The target was FliS, a bacterial flagellar secretion chaperone: MTGPGQPDSYRKTQIDTATPETLILMLYDGALRFMGQAEEAFTERNMERISNLLVKIQAIFTELLTALDKEKGGEISTNLERLYLFFLEKLADANVRKDPEPMRQIRPLVEDLRNTWAEAIRIHAKNTGSPGQPPPPKPRLNVAA

The starting design was a 72-residue minibinder: DSDSDDDDDDDDDEERRELIELLQDNIESLISNRSFLRSAYEAVLRIMEDDPEYYSEEDVEAFKEKMEKSLQ

Computed backbone of the complex, before any changes:
Amino acid sequence: MTGPGQPDSYRKTQIDTATPETLILMLYDGALRFMGQAEEAFTERNMERISNLLVKIQAIFTELLTALDKEKGGEISTNLERLYLFFLEKLADANVRKDPEPMRQIRPLVEDLRNTWAEAIRIHAKNTGSPGQPPPPKPRLNVAA
Amino acid sequence: DSDSDDDDDDDDDEERRELIELLQDNIESLISNRSFLRSAYEAVLRIMEDDPEYYSEEDVEAFKEKMEKSLQ
Repeated sequence: MTGPGQPDSYRKTQIDTATPETLILMLYDGALRFMGQAEEAFTERNMERISNLLVKIQAIFTELLTALDKEKGGEISTNLERLYLFFLEKLADANVRKDPEPMRQIRPLVEDLRNTWAEAIRIHAKNTGSPGQPPPPKPRLNVAA
Repeated sequence: DSDSDDDDDDDDDEERRELIELLQDNIESLISNRSFLRSAYEAVLRIMEDDPEYYSEEDVEAFKEKMEKSLQ
């Protein structure tokens, strides 16, 4: 039961199970929520709100980028670094130009990366039998399997 | 590269699967990284504080308890 029709239940579950893996998803979900709000701000031509929201989104990816340890992450850290830098560049471009197109360009990539992380985390938990997490109920989102 | 028999969707699925495997290989390294965990907890807390219509004060306090326990 992972449907979007119960935001209170989903929100509380994320907070109750705020494992390190879940934090990654909460960061991506936050960025996507702010992108939706920024889209509304662009429609309203509210330049102060646009700037504030884009800066919040940039702060999320800056935290993810800064947390990467290039020496320990190997190839995956290099690939994630390039993706985060690309996102940051497009968000900065959107803010400087007051143009939503660079943000719209990256949004589906951010969604894709978020879903890829969710699948990787789910598979990792199943393989390790993480003792800090009970088995989740059968999610409808298991279409990737 | 089979032309008419080759689907672009299959190439996207293969790239995604390769990315999933790379992420799986690095999950334990990332979640064992104390600097990442601190930054991630702080960033999530800021998201929650910046969206009080979605996150209540009770949600924020519950999350702070999780953060402190995890960062001991």

The site was mostly helical. The binder's first helix lay along target Ile76 and the stretch from Thr116 to His124. Its second helix crossed a largely hydrophobic surface including target Pro20, Leu23, Met26, Leu27 and Phe34, while the following loop and third helix reached target Arg11, Ile15 and Ala18.

Every structure and outcome here was computed, not measured. Each candidate was made from the best design so far, the incumbent, and compared with it.

## Candidate 1: Ile47 to Val, Phe63 to Val

With Ile47 and Phe63 both changed to Val, predicted binding stayed about where it was. In helix 2, the shorter Val47 kept target Phe34 and Ile60 but no longer reached Leu27 or Gly30. In helix 3, Val63 traded target Ala18, Leu23 and Met26 for Ile15. Both side chains remained hydrophobic, which may have softened the loss of bulk. Neither change was kept.

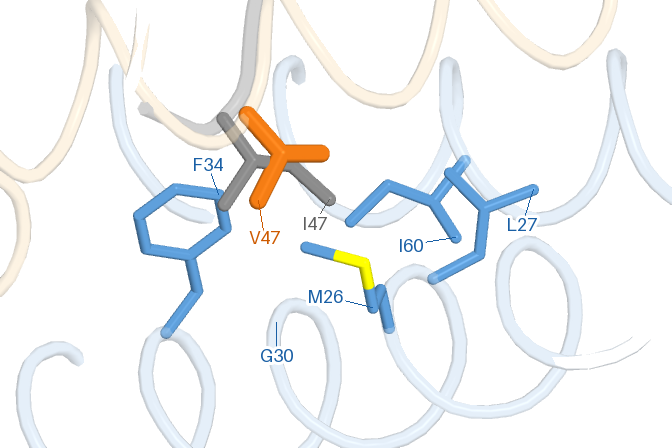
Ile47 to Val near target Leu27, Gly30, Phe34 and Ile60, with the old side chain gray, the new one orange and target residues blue. The close-ups each come from a single predicted structure, whose polar contacts are dashed; some don't hold up in repeat predictions, and the text doesn't count them.

## Candidate 2: Ala43 to Phe, Asp59 to Asn

In the variant with Ala43 to Phe and Asp59 to Asn, the modelled interaction was weakened. Ala43 had rested against target Glu63, whereas the larger ring met Leu27 and Ala59. Neutral Asn59 still touched target Ile15 but lost the salt bridge to Arg11. Crowding, the missing charge or both could have been responsible, and the pair was dropped.

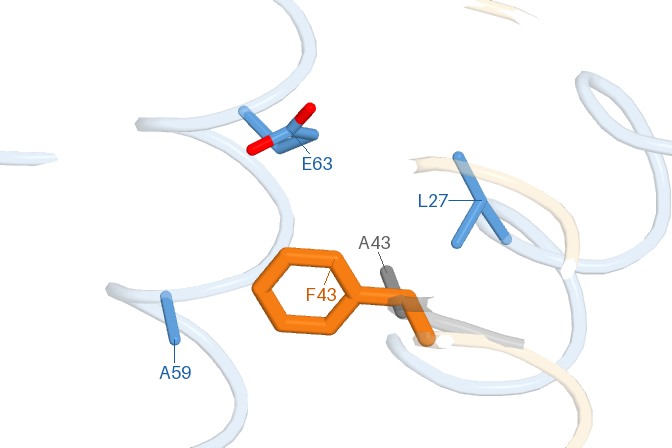
Ala43 to Phe, with target Leu27, Ala59 and Glu63.

## Candidate 3: Tyr55 to Lys

Tyr55 to Lys sent predicted affinity sharply down. The tyrosine, in the loop after helix 2, had lain against target Arg11 and Ile15. Lysine found no stable partner, and the whole binder shifted, losing helix 1 contacts with target Thr116, Glu119 and Ala120. A flexible, positive side chain was probably a poor substitute for a flat ring beside an arginine. Tyr55 stayed.

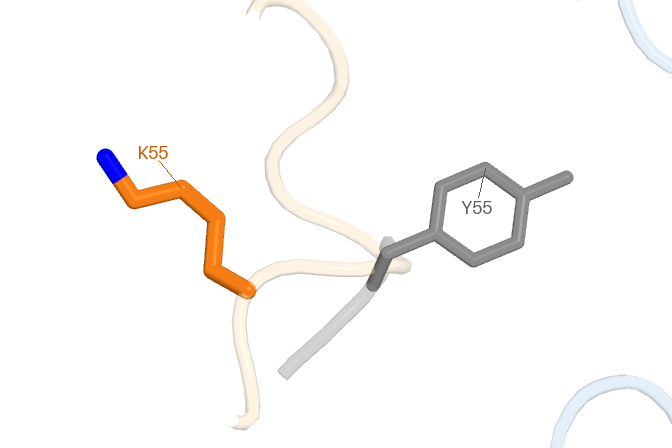
Tyr55 to Lys, with the old binder laid onto the new pose and no target residue close enough to draw.

## Candidate 4: Leu23 to Tyr, Asp51 to Tyr

Changing binder Leu23 and Asp51 to Tyr seemed to hurt predicted binding badly. The leucine had nestled against target Thr116, Trp117 and Ala120, and the loop aspartate had formed a salt bridge with target Arg33. The candidate could not be placed reliably on the target, so there were no new contacts to interpret. A buried hydroxyl or the lost charge pair might have been costly. Both changes were discarded.

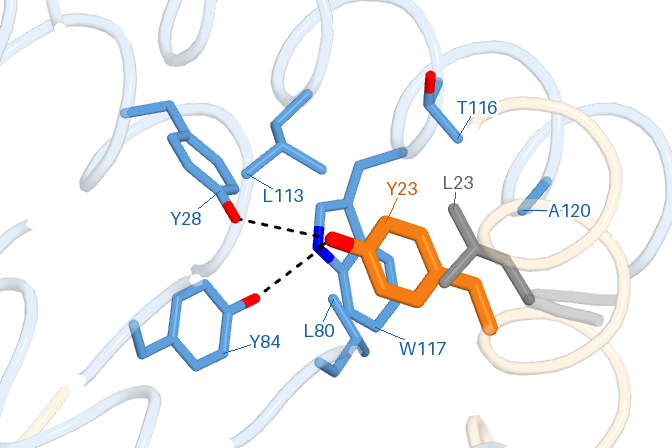
Leu23 to Tyr, with target residues including Leu80, Thr116, Trp117 and Ala120.

## Candidate 5: Leu19 to Thr

Taken on its own, Leu19 to Thr appeared neutral for predicted binding. Both side chains touched target Thr116 from helix 1. The leucine had apparently contributed little that a smaller, more polar residue could not, and the incumbent stood.

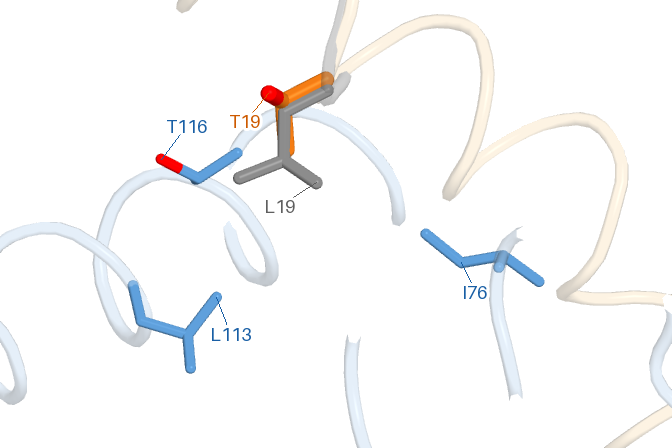
Leu19 to Thr, with target Ile76, Leu113 and Thr116.

## Candidate 6: Leu22 to Met

After Leu22 to Met, computed affinity was maintained. Methionine leaned on target Ile76 from helix 1, just as leucine had. Either medium-sized hydrophobic side chain seemed to serve, and Leu22 was retained.

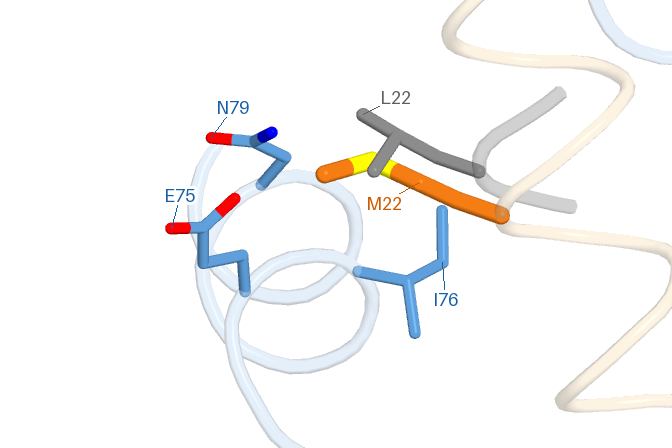
Leu22 to Met, with target Glu75, Ile76 and Asn79.

## Candidate 7: Ile20 to His

When it came to Ile20 to His, predicted binding hardly moved. This helix 1 isoleucine had touched target Thr116, Glu119 and Ala120. Histidine kept only Thr116 and formed a hydrogen bond with it, while binder Arg16 lost its own bond to that residue. It looked like an even exchange and was not adopted.

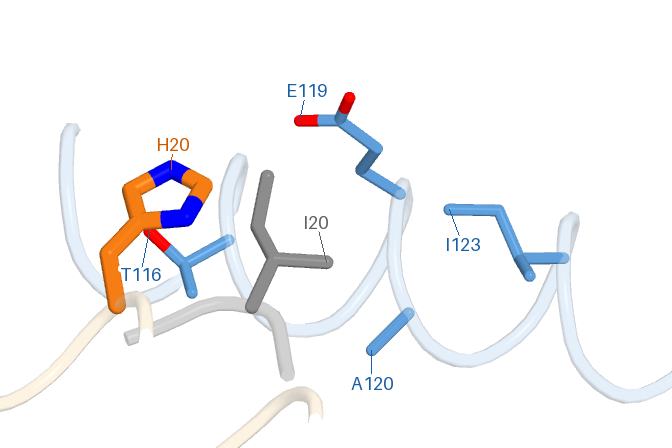
Ile20 to His, with target Thr116, Glu119, Ala120 and Ile123.

## Candidate 8: Met48 to Val, Lys66 to Phe

In the variant with Met48 to Val and Lys66 to Phe, the modelled interaction was greatly weakened. Met48 had reached from helix 2 to target Ile15, which valine only grazed. Lys66, in helix 3, had hydrogen-bonded to the backbone of target Asp16 and touched Ala18. Phenylalanine's ring cannot donate that bond, and it scarcely met either residue. Both changes loosened the same stretch of target, so neither could be blamed alone, and neither was kept.

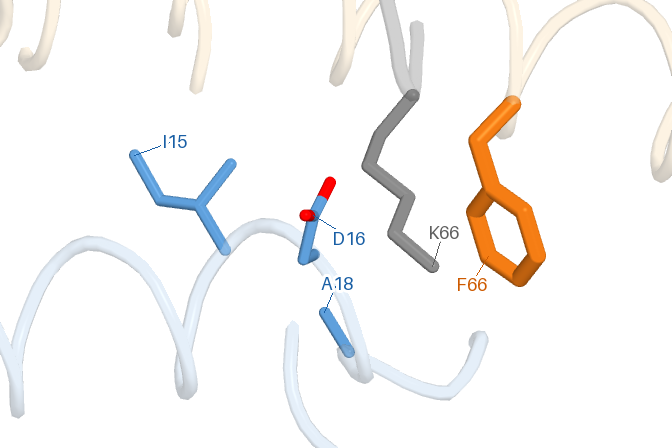
Lys66 to Phe, with target Ile15, Asp16 and Ala18.

## Candidate 9: Ser39 to Gln, Tyr41 to Phe

Predicted affinity came out flat for Ser39 to Gln with Tyr41 to Phe. Helix 2 gave up the hydrogen bonds from Ser39 to target Glu63 and from Tyr41 to the backbone of target Ala18, and the replacements only brushed the surface. Binder Met67 picked up target Ala18 and Leu23. Either that compensated or the bonds had been worth little. The incumbent remained.

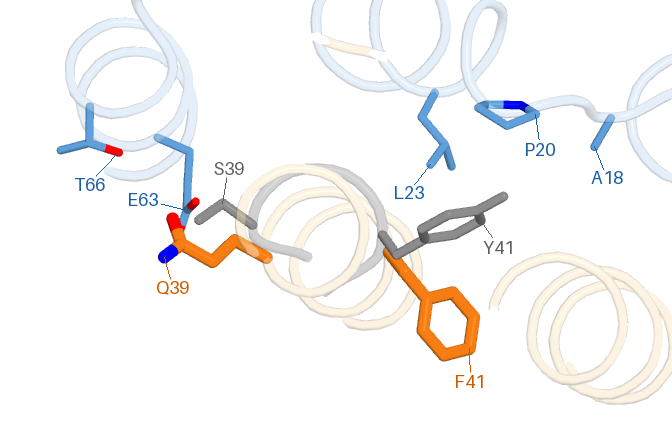
Ser39 to Gln and Tyr41 to Phe, with target Ala18, Leu23, Glu63 and Thr66.

## Candidate 10: Tyr54 to Pro

Tyr54 to Pro seemed to hurt predicted binding. The loop tyrosine had touched target Arg11 and Arg33, but proline reached only Arg33, and binder Asp59 lost its salt bridge to Arg11. Aromatic rings sit well against arginine, so losing this one, or stiffening the loop, may have unsettled that end of the interface. The change was rejected.

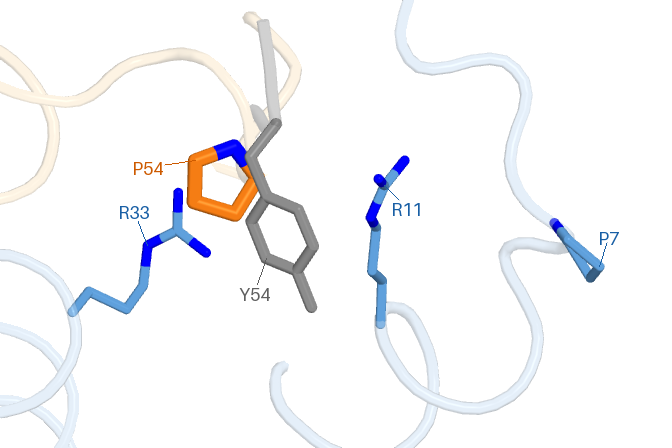
Tyr54 to Pro, with target Pro7, Arg11 and Arg33.

## Candidate 11: Leu23 to Phe

By itself, binder Leu23 to Phe appeared to leave predicted binding unchanged. The ring kept target Thr116 and Trp117 and exchanged Ala120 for Leu80. Since an aromatic fitted here, ring size alone was unlikely to explain candidate 4, leaving the tyrosine hydroxyl or the change at binder position 51 as suspects. The leucine stayed.

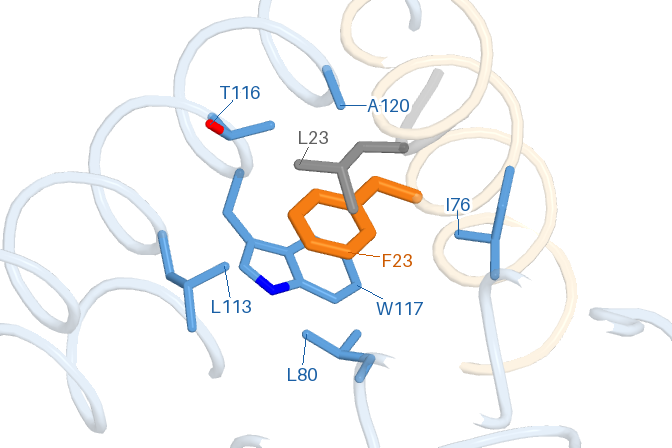
Leu23 to Phe, with target residues including Leu80, Thr116, Trp117 and Ala120.

## Candidate 12: Gln24 to Asp

With Gln24 to Asp, computed affinity held steady. Glutamine had lain against target Ala120 and Ile123 from helix 1. The shorter aspartate left both and hydrogen-bonded to target His124. A polar contact apparently made up for the lost packing without improving on it, and the change was set aside.

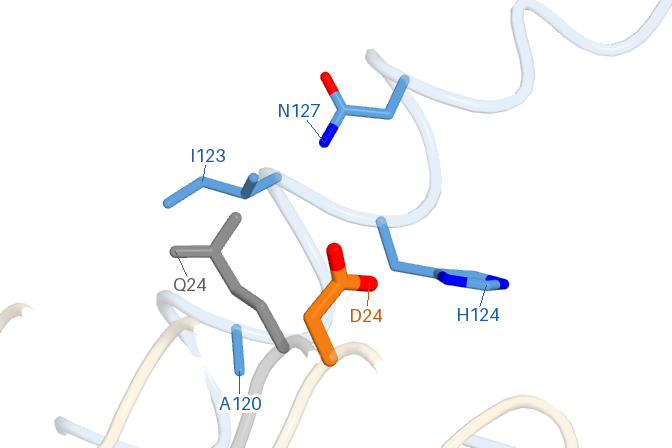
Gln24 to Asp, with target Ala120, Ile123 and His124.

## Candidate 13: Ile31 to Ala, Asp59 to Glu

As for Ile31 to Ala with Asp59 to Glu, predicted binding stayed much the same. Ala31, in helix 1, largely gave up the isoleucine's contact with target Pro20 and Glu21, though binder Phe36 and Ile27 moved in on them. Glu59 preserved the salt bridge to target Arg11 and the contact with Ile15, suggesting that either acid could do the job. Neither change was carried forward.

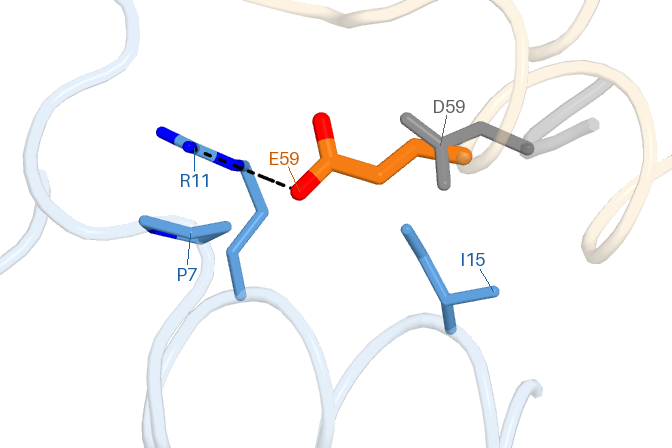
Asp59 to Glu, with target Pro7, Arg11 and Ile15.

## Candidate 14: Tyr55 to Arg

In the Tyr55 to Arg variant, the modelled interaction was severely weakened. Like lysine, arginine failed to hold target Arg11 and Ile15, and the binder shifted with the same losses along helix 1. Repulsion from target Arg11 and loss of the ring were both plausible causes, and two positive replacements could not tell them apart. Tyr55 stayed again.

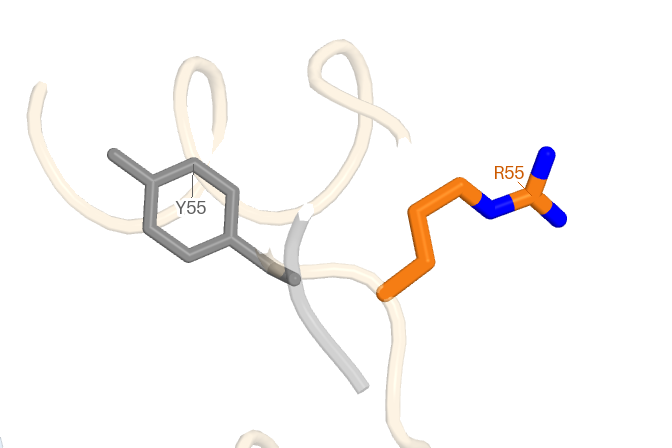
Tyr55 to Arg, with the old binder laid onto the new pose and no target residue near enough to draw.

## Candidate 15: Leu19 to Phe, Gln24 to Ile

Leu19 to Phe with Gln24 to Ile sent predicted affinity up. Where leucine had touched only target Thr116, Phe19 also reached Ile76 and Leu113. Binder Ile24 kept target Ala120 and Ile123 and added His124. Smaller polar residues had been neutral at both positions, so the gain plausibly came from covering more hydrophobic surface, though neither change was tested alone. This pair became the incumbent.

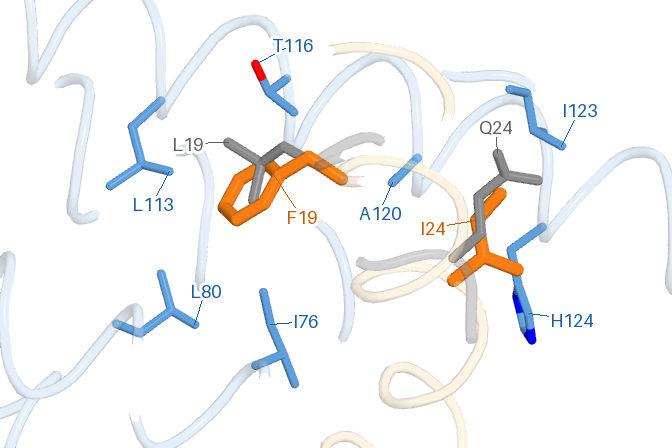
Leu19 to Phe and Gln24 to Ile, with target residues including Ile76, Leu113, Thr116, Ala120, Ile123 and His124.

## Candidate 16: Phe36 to Lys

Phe36 to Lys seemed to help predicted binding. The helix 2 phenylalanine had touched target Ile24 and Ala67. Lysine kept Ala67 and hydrogen-bonded to the backbone of target Leu68, while binder Ser29 gained a hydrogen bond to target Asp69. Helix 1 contacts also reshuffled. A long side chain with a charged tip may have suited the polar edge of this target loop better than a ring. Lys36 joined the incumbent.

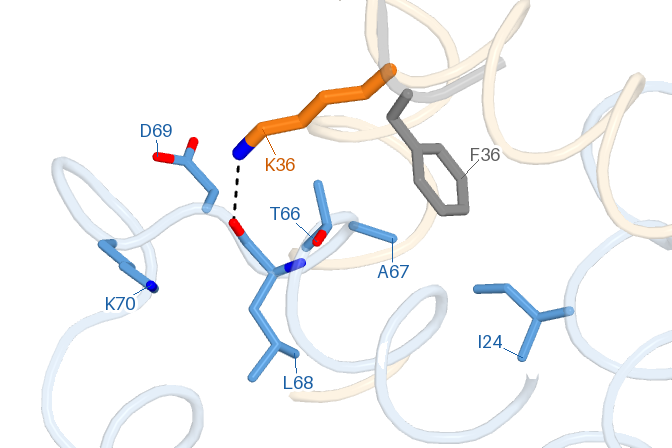
Phe36 to Lys, with target Ile24, Ala67, Leu68 and Asp69.

## Candidate 17: Leu23 to Thr, Lys66 to Tyr

Taken together, binder Leu23 to Thr and Lys66 to Tyr appeared to disfavor binding in the prediction. Thr23 kept target Trp117 and Ala120 but lost Thr116. Tyr66 kept target Ala18 but lost Thr17 and the hydrogen bond to the Asp16 backbone. That bond had also vanished in candidate 8, but a second change clouded the cause each time. The pair was dropped.

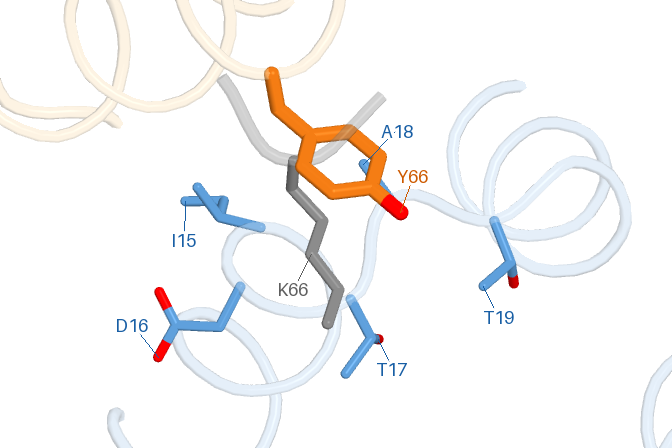
Lys66 to Tyr, with target Asp16, Thr17 and Ala18 among the residues drawn.

## What the predictions favored

The best design was candidate 16, carrying Leu19 to Phe, Gln24 to Ile and Phe36 to Lys: DSDSDDDDDDDDDEERREFIELLIDNIESLISNRSKLRSAYEAVLRIMEDDPEYYSEEDVEAFKEKMEKSLQ

Its interface was confidently modelled, and its predicted binding was far better than that of the starting design.

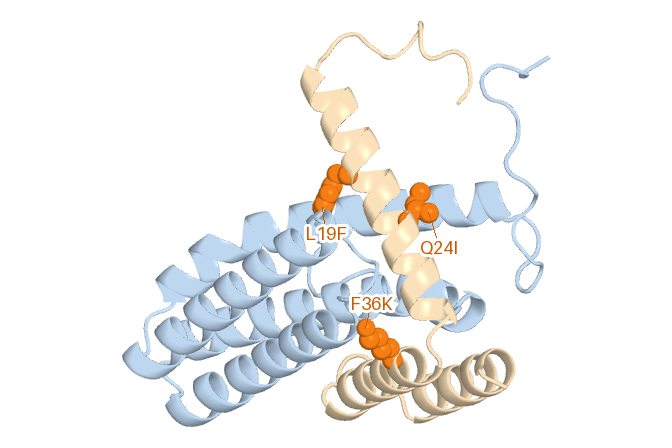
The final complex, with the target pale blue, the binder pale orange and side chains that differ from the start as orange spheres.

Along helix 1, the predictions favored broad hydrophobic coverage: binder Phe19 against target Ile76, Leu113 and Thr116, together with binder Ile24 against target Ala120, Ile123 and His124. Binder position 23 accepted Leu or Phe beside target Trp117, and positions 20 and 22 tolerated the substitutions tried. In helix 2, Lys36 was preferred to Phe, with its tip at the backbone of target Leu68.

At the other end, the predictions favored keeping binder Tyr54 and especially Tyr55 against target Arg11. With less certainty, because the evidence came from paired changes, they also favored acids at binder positions 51 and 59 facing target Arg33 and Arg11, Met48 reaching target Ile15, and Lys66 bonding to the target Asp16 backbone.

The clearest things to avoid in the binder were a positive charge at 55 and proline at 54. Tyr or Thr at 23, Phe at 43 and aromatics at 66 also deserved caution, since they appeared only in pairs predicted to bind worse.